Scientist: The target is hydrogenase 2 maturation protease from Collinsella: MDVSIICVGNEWQLDDGFGPAVARHLLEEWSWPESVAVLDRGVMGYNIVPDLANCDFALVVDALDGTGHAPGTVLEFAPEDMAVSEGIMSLHDVRFADVLATAQLMGTRCAGGWCFGVQVERLGRGALDRGLSAPVAAAVEPCARAVVAYTRERLGMQITPR

The starting minibinder is: SEEIKRLEEAREYIYKELNEHMKKIVDSQKEMEENREEFKKNPKLKEGKELGLELQIKALKEIEKLAIQVEKLLKEAEAAQ

The predicted pose of the binder on its target:
């Protein structure tokens, strides 16, 4: 089984840097088999379709707003989860479910995925700056551990600490 | 200044993202034009390519807003020196 772990977001938009931060944490703290790719892909669009073509299953790490949960809460959901996908969950217009469905129309190898998202605290109106808010920064390690747990326990991959 | 240096770094990142997304759009449009007859024979593939282009344009528009914003902030920061 090949797995793509796709971390998305813009590090220059405060809490939207969560995905990139999780990607760095995953690469720094864990050893990954060649069949698992940990990827920082910036703003998600059609640009991740090749990553879906190179895996059987995809994990996505994203920043969310409007979840109704406290800042720093990490949520897990299927791409098709209607409660999460009702138009207020991702900070971006393009969602993973949209890209996956599009890729499947084209015959992608990827059969499905799982999403991890943090509820943000700061949606900067005009601040182009780095830096996660305290609650979102504190969520990086727990989210990374959840990604590792999913990969190990649900996907059967062998992941070891560095 | 530190603010100008920070904003110049953000601009470099934003334009790299912009150029990468724009290239995907251009490549997709070219592929669809060059393979028009094959796409007519495979309606699901054609639909997927069309939706993919729409998604890439949405992502590009988001990045374009950031590019406009960073240029505005740089002009303001430079004027304040």
């Amino acid at each position: 089984m090949d797995v793509s772990i796709i971390c998305v977001g813009n590090e220059w938009q405060l809490d939207d840097g969560f995905g990139p931060a999780v990607a760095r944490h995953l690469l720094e703290e864990w050893s990954w088999p060649e069949s698992v790719a940990v990827l920082d892909r910036g703003v998600m669009g059609y640009n991740i379709v090749p990553d879906l073509a190179n895996c059987d299953f995809a994990l996505v790490v994203d920043a969310l707003d409007g979840t109704g949960h406290a800042p720093g809460t990490v949520l897990e959901f299927a791409p098709e989860d209607m409660a999460v996908s009702e138009g207020i969950m991702s900070l971006h217009d393009v969602r993973f479910a949209d890209v996956l469905a599009t890729a499947q129309l084209m015959g992608t190898r990827c059969a499905g995925g799982w999403c991890f998202g943090v509820q943000v605290e700061r949606l900067g109106r005009g601040a182009l700056d780095r830096g996660l808010s305290a609650p979102v920064a504190a969520a990086v390690e727990p989210c990374a551990r959840a990604v590792v747990a999913y990969t190990r326990e649900r996907l059967g991959m062998q992941i070891t600490p560095r | 200044s530190e603010e100008i240096k920070r904003l110049e770094e953000a601009r470099e990142y934003i334009y790299k993202e912009l150029n990468e997304h724009m290239k995907k759009i251009v490549d997709s449009q070219k592929e669809m034009e060059e393979n028009r007859e094959e796409f007519k024979k495979n309606p699901k593939l054609k639909e997927g390519k069309e939706l993919g282009l729409e998604l890439q344009i949405k992502a590009l528009k988001e990045i374009e807003k950031l590019a406009i914003q960073v240029e505005k902030l740089l002009k303001e920061a430079e004027a304040a020196q």

Where does it sit?

Colleague: Its two helices cover target loops bearing W12, V43, H92 and L128, and helical surface around Y46, V99 and M106. Structures and binding effects here are computed, with each verdict resting on how a structure predictor rates the interface.

Scientist: The first candidate swaps A to W at position 10, in the binder's first helix. What happens?

Colleague: The modelled interface deteriorates sharply. Alanine rests against target W12, whereas tryptophan leaves no reliable placement for the binder, perhaps because its rings don't fit.

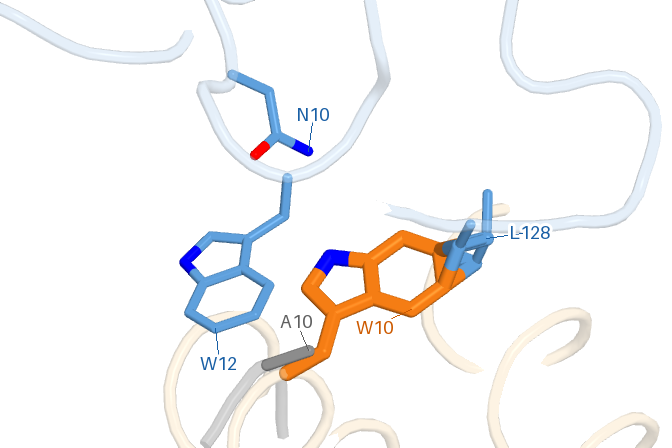
A to W at position 10 near target N10, W12 and L128, with the old side chain gray, the new orange and target residues blue. Here and below, any dashes link polar atoms that lie close in one sampled model; the discussion ignores those that don't recur across predictions.

Scientist: What about K to R at position 44, L to F at 55 and E to K at 62, in the second helix?

Colleague: The modelled interface deteriorates severely. In the template, binder K44 grazes target L105, L55 meets target V94, D98 and V99, and E62 hydrogen-bonds to target H92. The candidate docks too uncertainly to single out a cause.

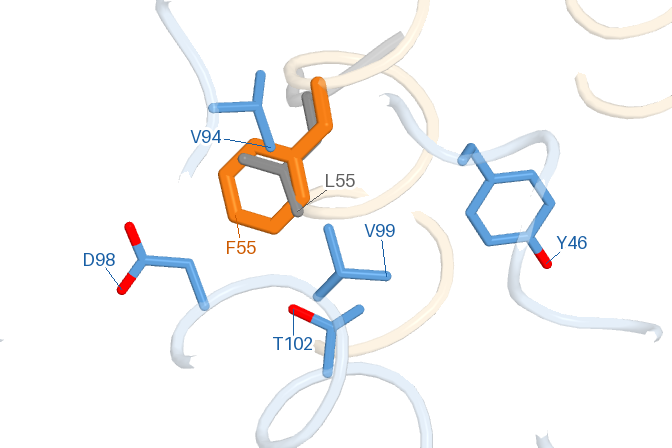
L to F at position 55 with target Y46, V94, D98, V99 and T102.

Scientist: And L to I at position 66?

Colleague: The modelled interface holds steady, so the template stays. Both greasy side chains lean on target Q13 without satisfying its amide. Binder E17 gains packing with target G42 and V43, while binder I14 loses target L128.

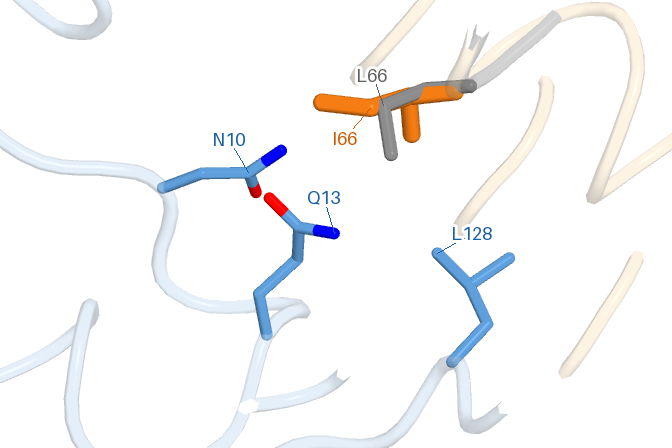
L to I at position 66 near target N10, Q13 and L128.

Scientist: Suppose we take L to S at position 55 and E to S at 62.

Colleague: Then the modelled interface deteriorates. The binder shifts: its S55 has no lasting contact, and its S62 meets target N47 instead of H92. Serine may be too short to preserve the original packing.

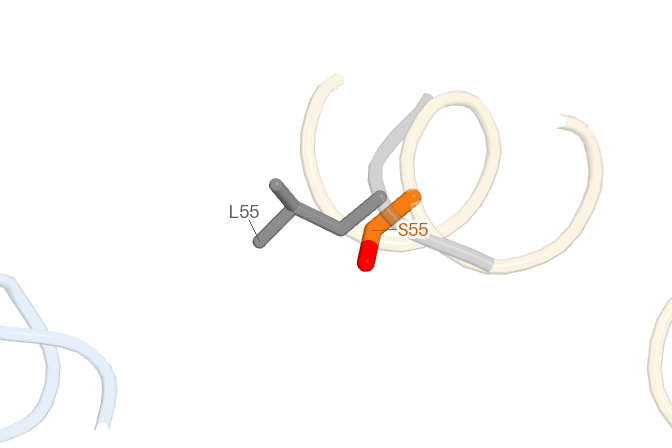
L to S at position 55, with the old binder overlaid on the new pose and no target residue near enough to draw.

Scientist: How about E to Q at position 62 with V to L at 70?

Colleague: There is little change in the modelled interface. Glutamine still rests on target H92 but hydrogen-bonds to the target's D93 backbone instead, suggesting the negative charge is dispensable. Leucine, like valine, covers target L128.

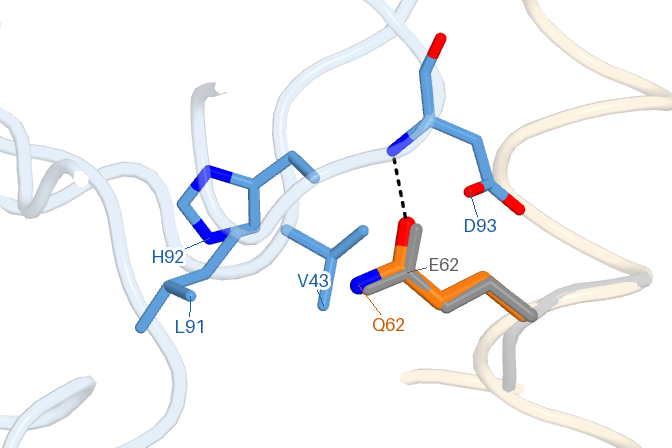
E to Q at position 62 with target V43, L91, H92 and D93.

Scientist: And L to M at position 7 with L to F at 55?

Colleague: The modelled interface stays about level. Methionine gives up a marginal touch on target L128. Phenylalanine keeps leucine's partners and adds target T102, so the ring alone probably doesn't explain the earlier collapse.

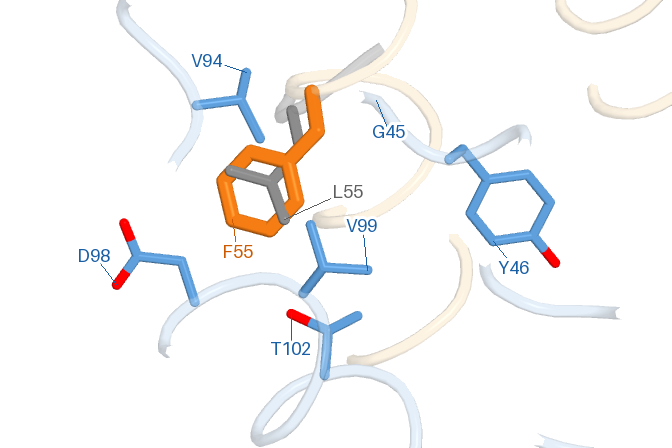
L to F at position 55 among target Y46, V94, D98, V99 and T102.

Scientist: Next come G to H at position 52, E to K at 62 and L to D at 66.

Colleague: The modelled interface improves, and this becomes the template. Where glycine hardly reached the target, histidine hydrogen-bonds to its N47 and meets its V49, P50 and M106. Lysine stays against target H92, bonds to the L91 backbone and forms a salt bridge with D93. Aspartate replaces leucine's packing with hydrogen bonds to target N10 and Q13. Better polar matching plausibly helps, though no single swap can claim the gain.

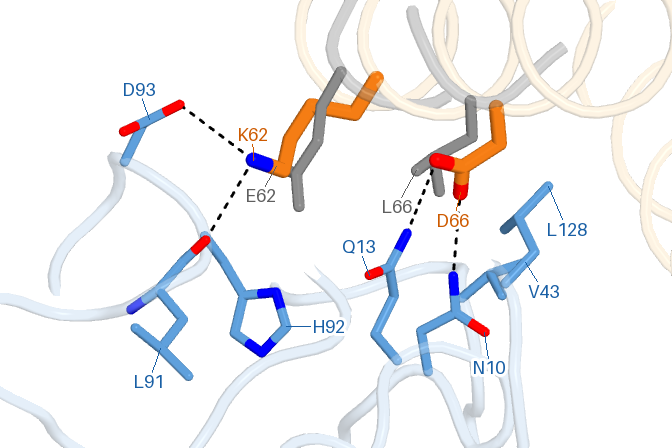
E to K at position 62 and L to D at 66 with target N10, Q13, L91, H92 and D93.

Scientist: From there, E to D at position 47 and K to R at 58?

Colleague: This time the modelled interface deteriorates. The shorter aspartate loses glutamate's contact with target L105, while arginine, like lysine, only skims target D93 and V94. Lost reach may matter, but the swaps aren't separated.

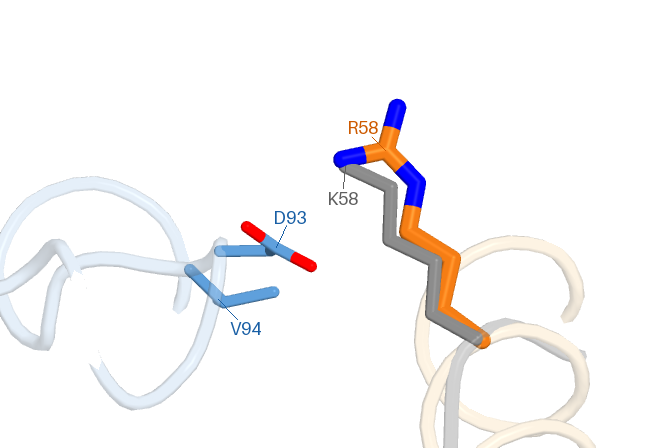
K to R at position 58 beside target D93 and V94.

Scientist: What of K to Y at position 44, L to R at 51 and L to V at 73?

Colleague: The modelled interface deteriorates greatly, with no dependable binding arrangement. In the template these positions respectively brush target L105 and lie against target T102 and L128. Charging one leucine site and shrinking the other could both cost packing.

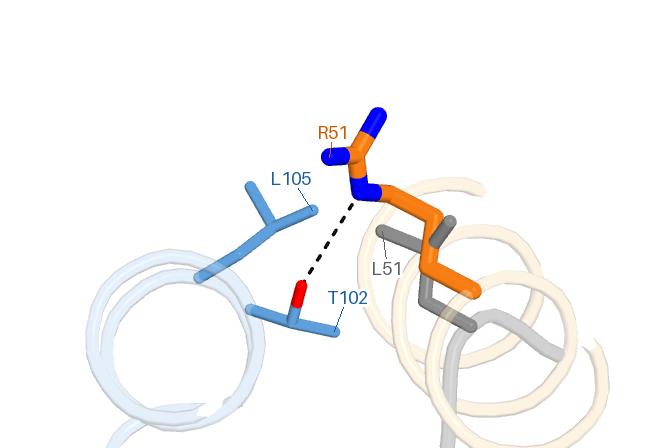
L to R at position 51 near target T102 and L105.

Scientist: And A to E at position 10?

Colleague: The modelled interface deteriorates. Glutamate keeps target W12 and adds a salt bridge to target R125, but binder R6 loses its bridge to target D129, and binder E9 and I14 lose packing. The new ion pair seems not to repay that disturbance.

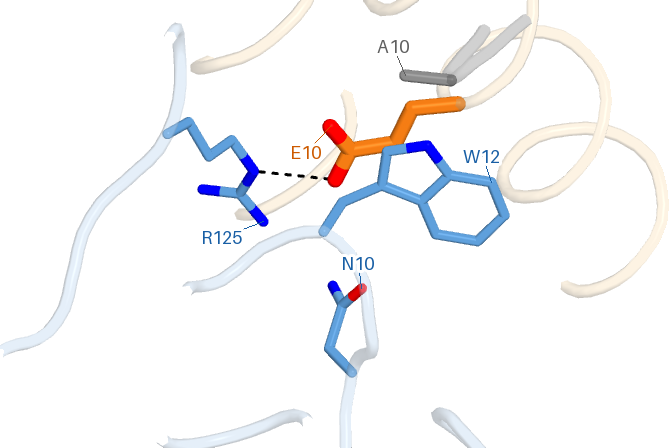
A to E at position 10 with target N10, W12 and R125.

Scientist: What about A to I at position 10?

Colleague: The modelled interface deteriorates sharply. Isoleucine touches target W12, but binder R6 and E9 no longer pack there. With tryptophan and glutamate also losing to alanine, space appears tight.

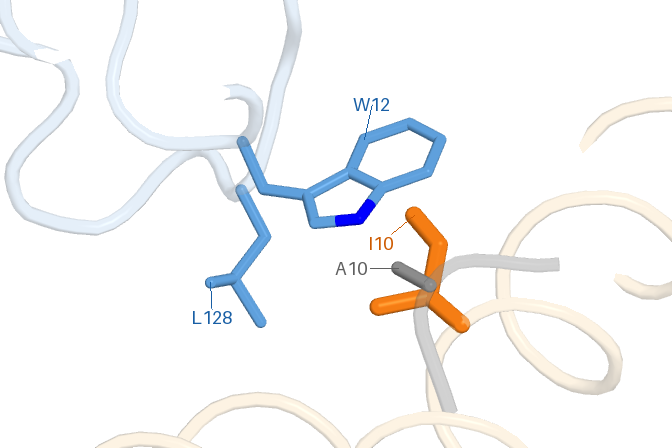
A to I at position 10 beside target W12 and L128.

Scientist: Now H to G at position 52 with I to V at 63?

Colleague: The modelled interface improves, giving a new template. Restoring glycine sacrifices histidine's contacts, while valine covers target V43 as isoleucine did. Binder H21 regains its hydrogen bond to the target's V43 backbone, and binder Y13 reaches target E11. Smaller side chains may let the helices settle, and histidine apparently wasn't essential.

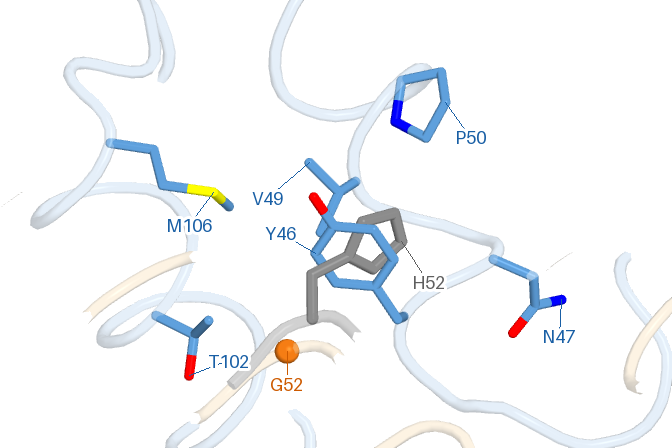
H to G at position 52 near target Y46, N47, P50, T102 and M106.

Scientist: Then K to I at position 24, L to P at 55 and D to L at 66?

Colleague: The modelled interface deteriorates drastically, and no trustworthy pose emerges. Binder K24 previously met target N47. Proline may distort the helix where leucine covered target V94 and V99, and leucine cannot make aspartate's hydrogen bonds to target N10 and Q13. Their shares are unclear.

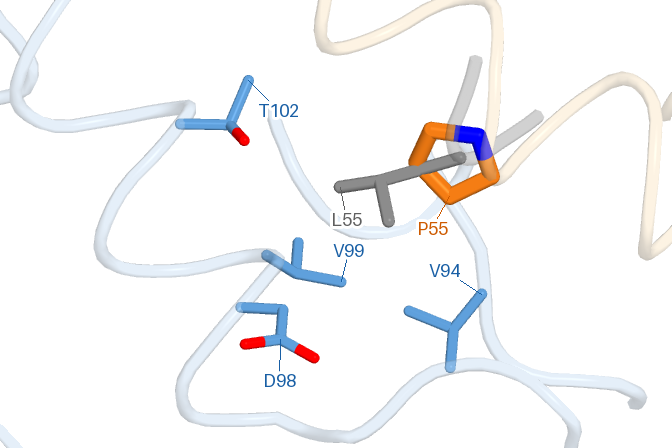
L to P at position 55 with target V94, D98, V99 and T102.

Scientist: How do E to I at position 9, I to T at 14 and Q to N at 69 fare?

Colleague: The modelled interface deteriorates heavily. Isoleucine keeps target W12 but forfeits the salt bridge to R130, and threonine loses target L128. Glutamine packed on target L128 and bonded to Q13 and the G124 and A127 backbones, whereas the shorter asparagine finds only the G126 backbone. These losses probably add up.

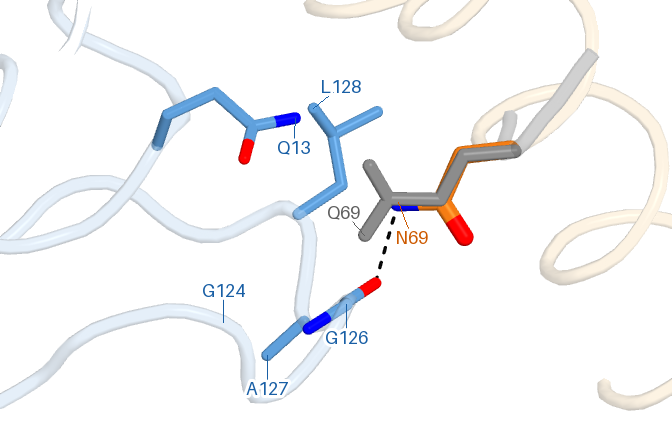
Q to N at position 69 with target Q13, G124, G126, A127 and L128.

Scientist: And K to V at position 24?

Colleague: The modelled interface improves, and the swap joins the template. Valine rests on target N47 as lysine did, and binder K62 regains a hydrogen bond to the target's L91 backbone. A compact, uncharged side chain may sit more easily here, though the contacts explain little.

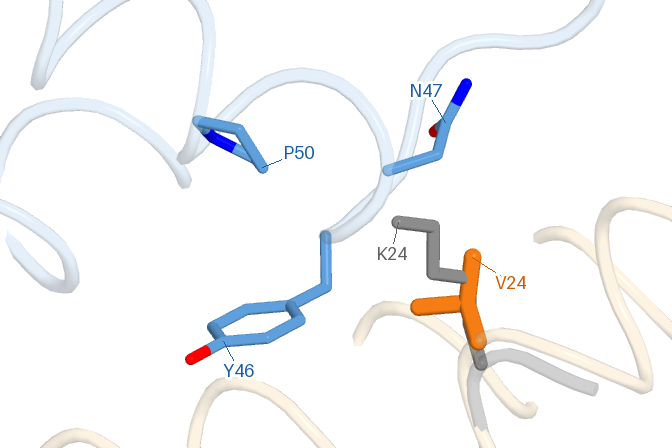
K to V at position 24 near target Y46, N47 and P50.

Scientist: Which design is best overall?

Colleague: That last candidate, whose modelled interface is confidently placed and greatly improved over the start. It carries K to V at position 24, E to K at 62, I to V at 63 and L to D at 66: SEEIKRLEEAREYIYKELNEHMKVIVDSQKEMEENREEFKKNPKLKEGKELGLELQIKALKKVEKDAIQVEKLLKEAEAAQ

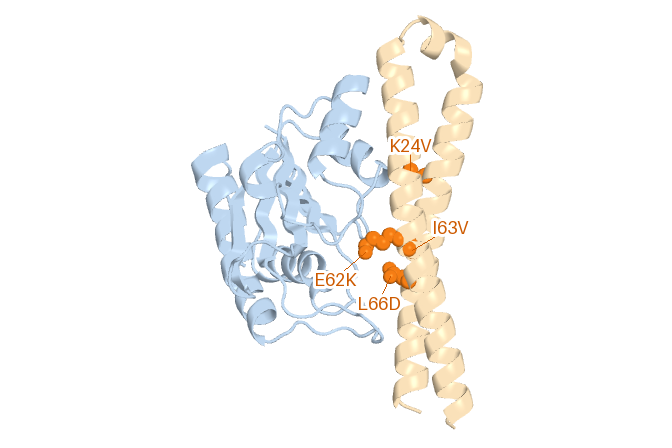
The final complex, with the target pale blue, the binder pale orange and side chains differing from the start as orange spheres.

Scientist: So what does this target want?

Colleague: The predictions favor a small residue at binder position 10 against target W12, flanked by binder R6 and E9 pairing with target D129 and R130. They favor hydrophobic side chains at 14 and 70 over target L128, leucine or phenylalanine at 55 over target V94 and V99, and valine at 24 beside target N47.

The best design also has glycine at 52, valine at 63 and lysine at 62 by target H92, with binder D66 and Q69 hydrogen-bonding around target Q13, although support for these comes from combined swaps. Binder E17 and H21 bond to the target's V43 backbone.

The clearest thing to avoid is bulk at position 10. Less certainly, the predictions disfavor serine or proline at 55 and shorter side chains at 14, 47 and 69.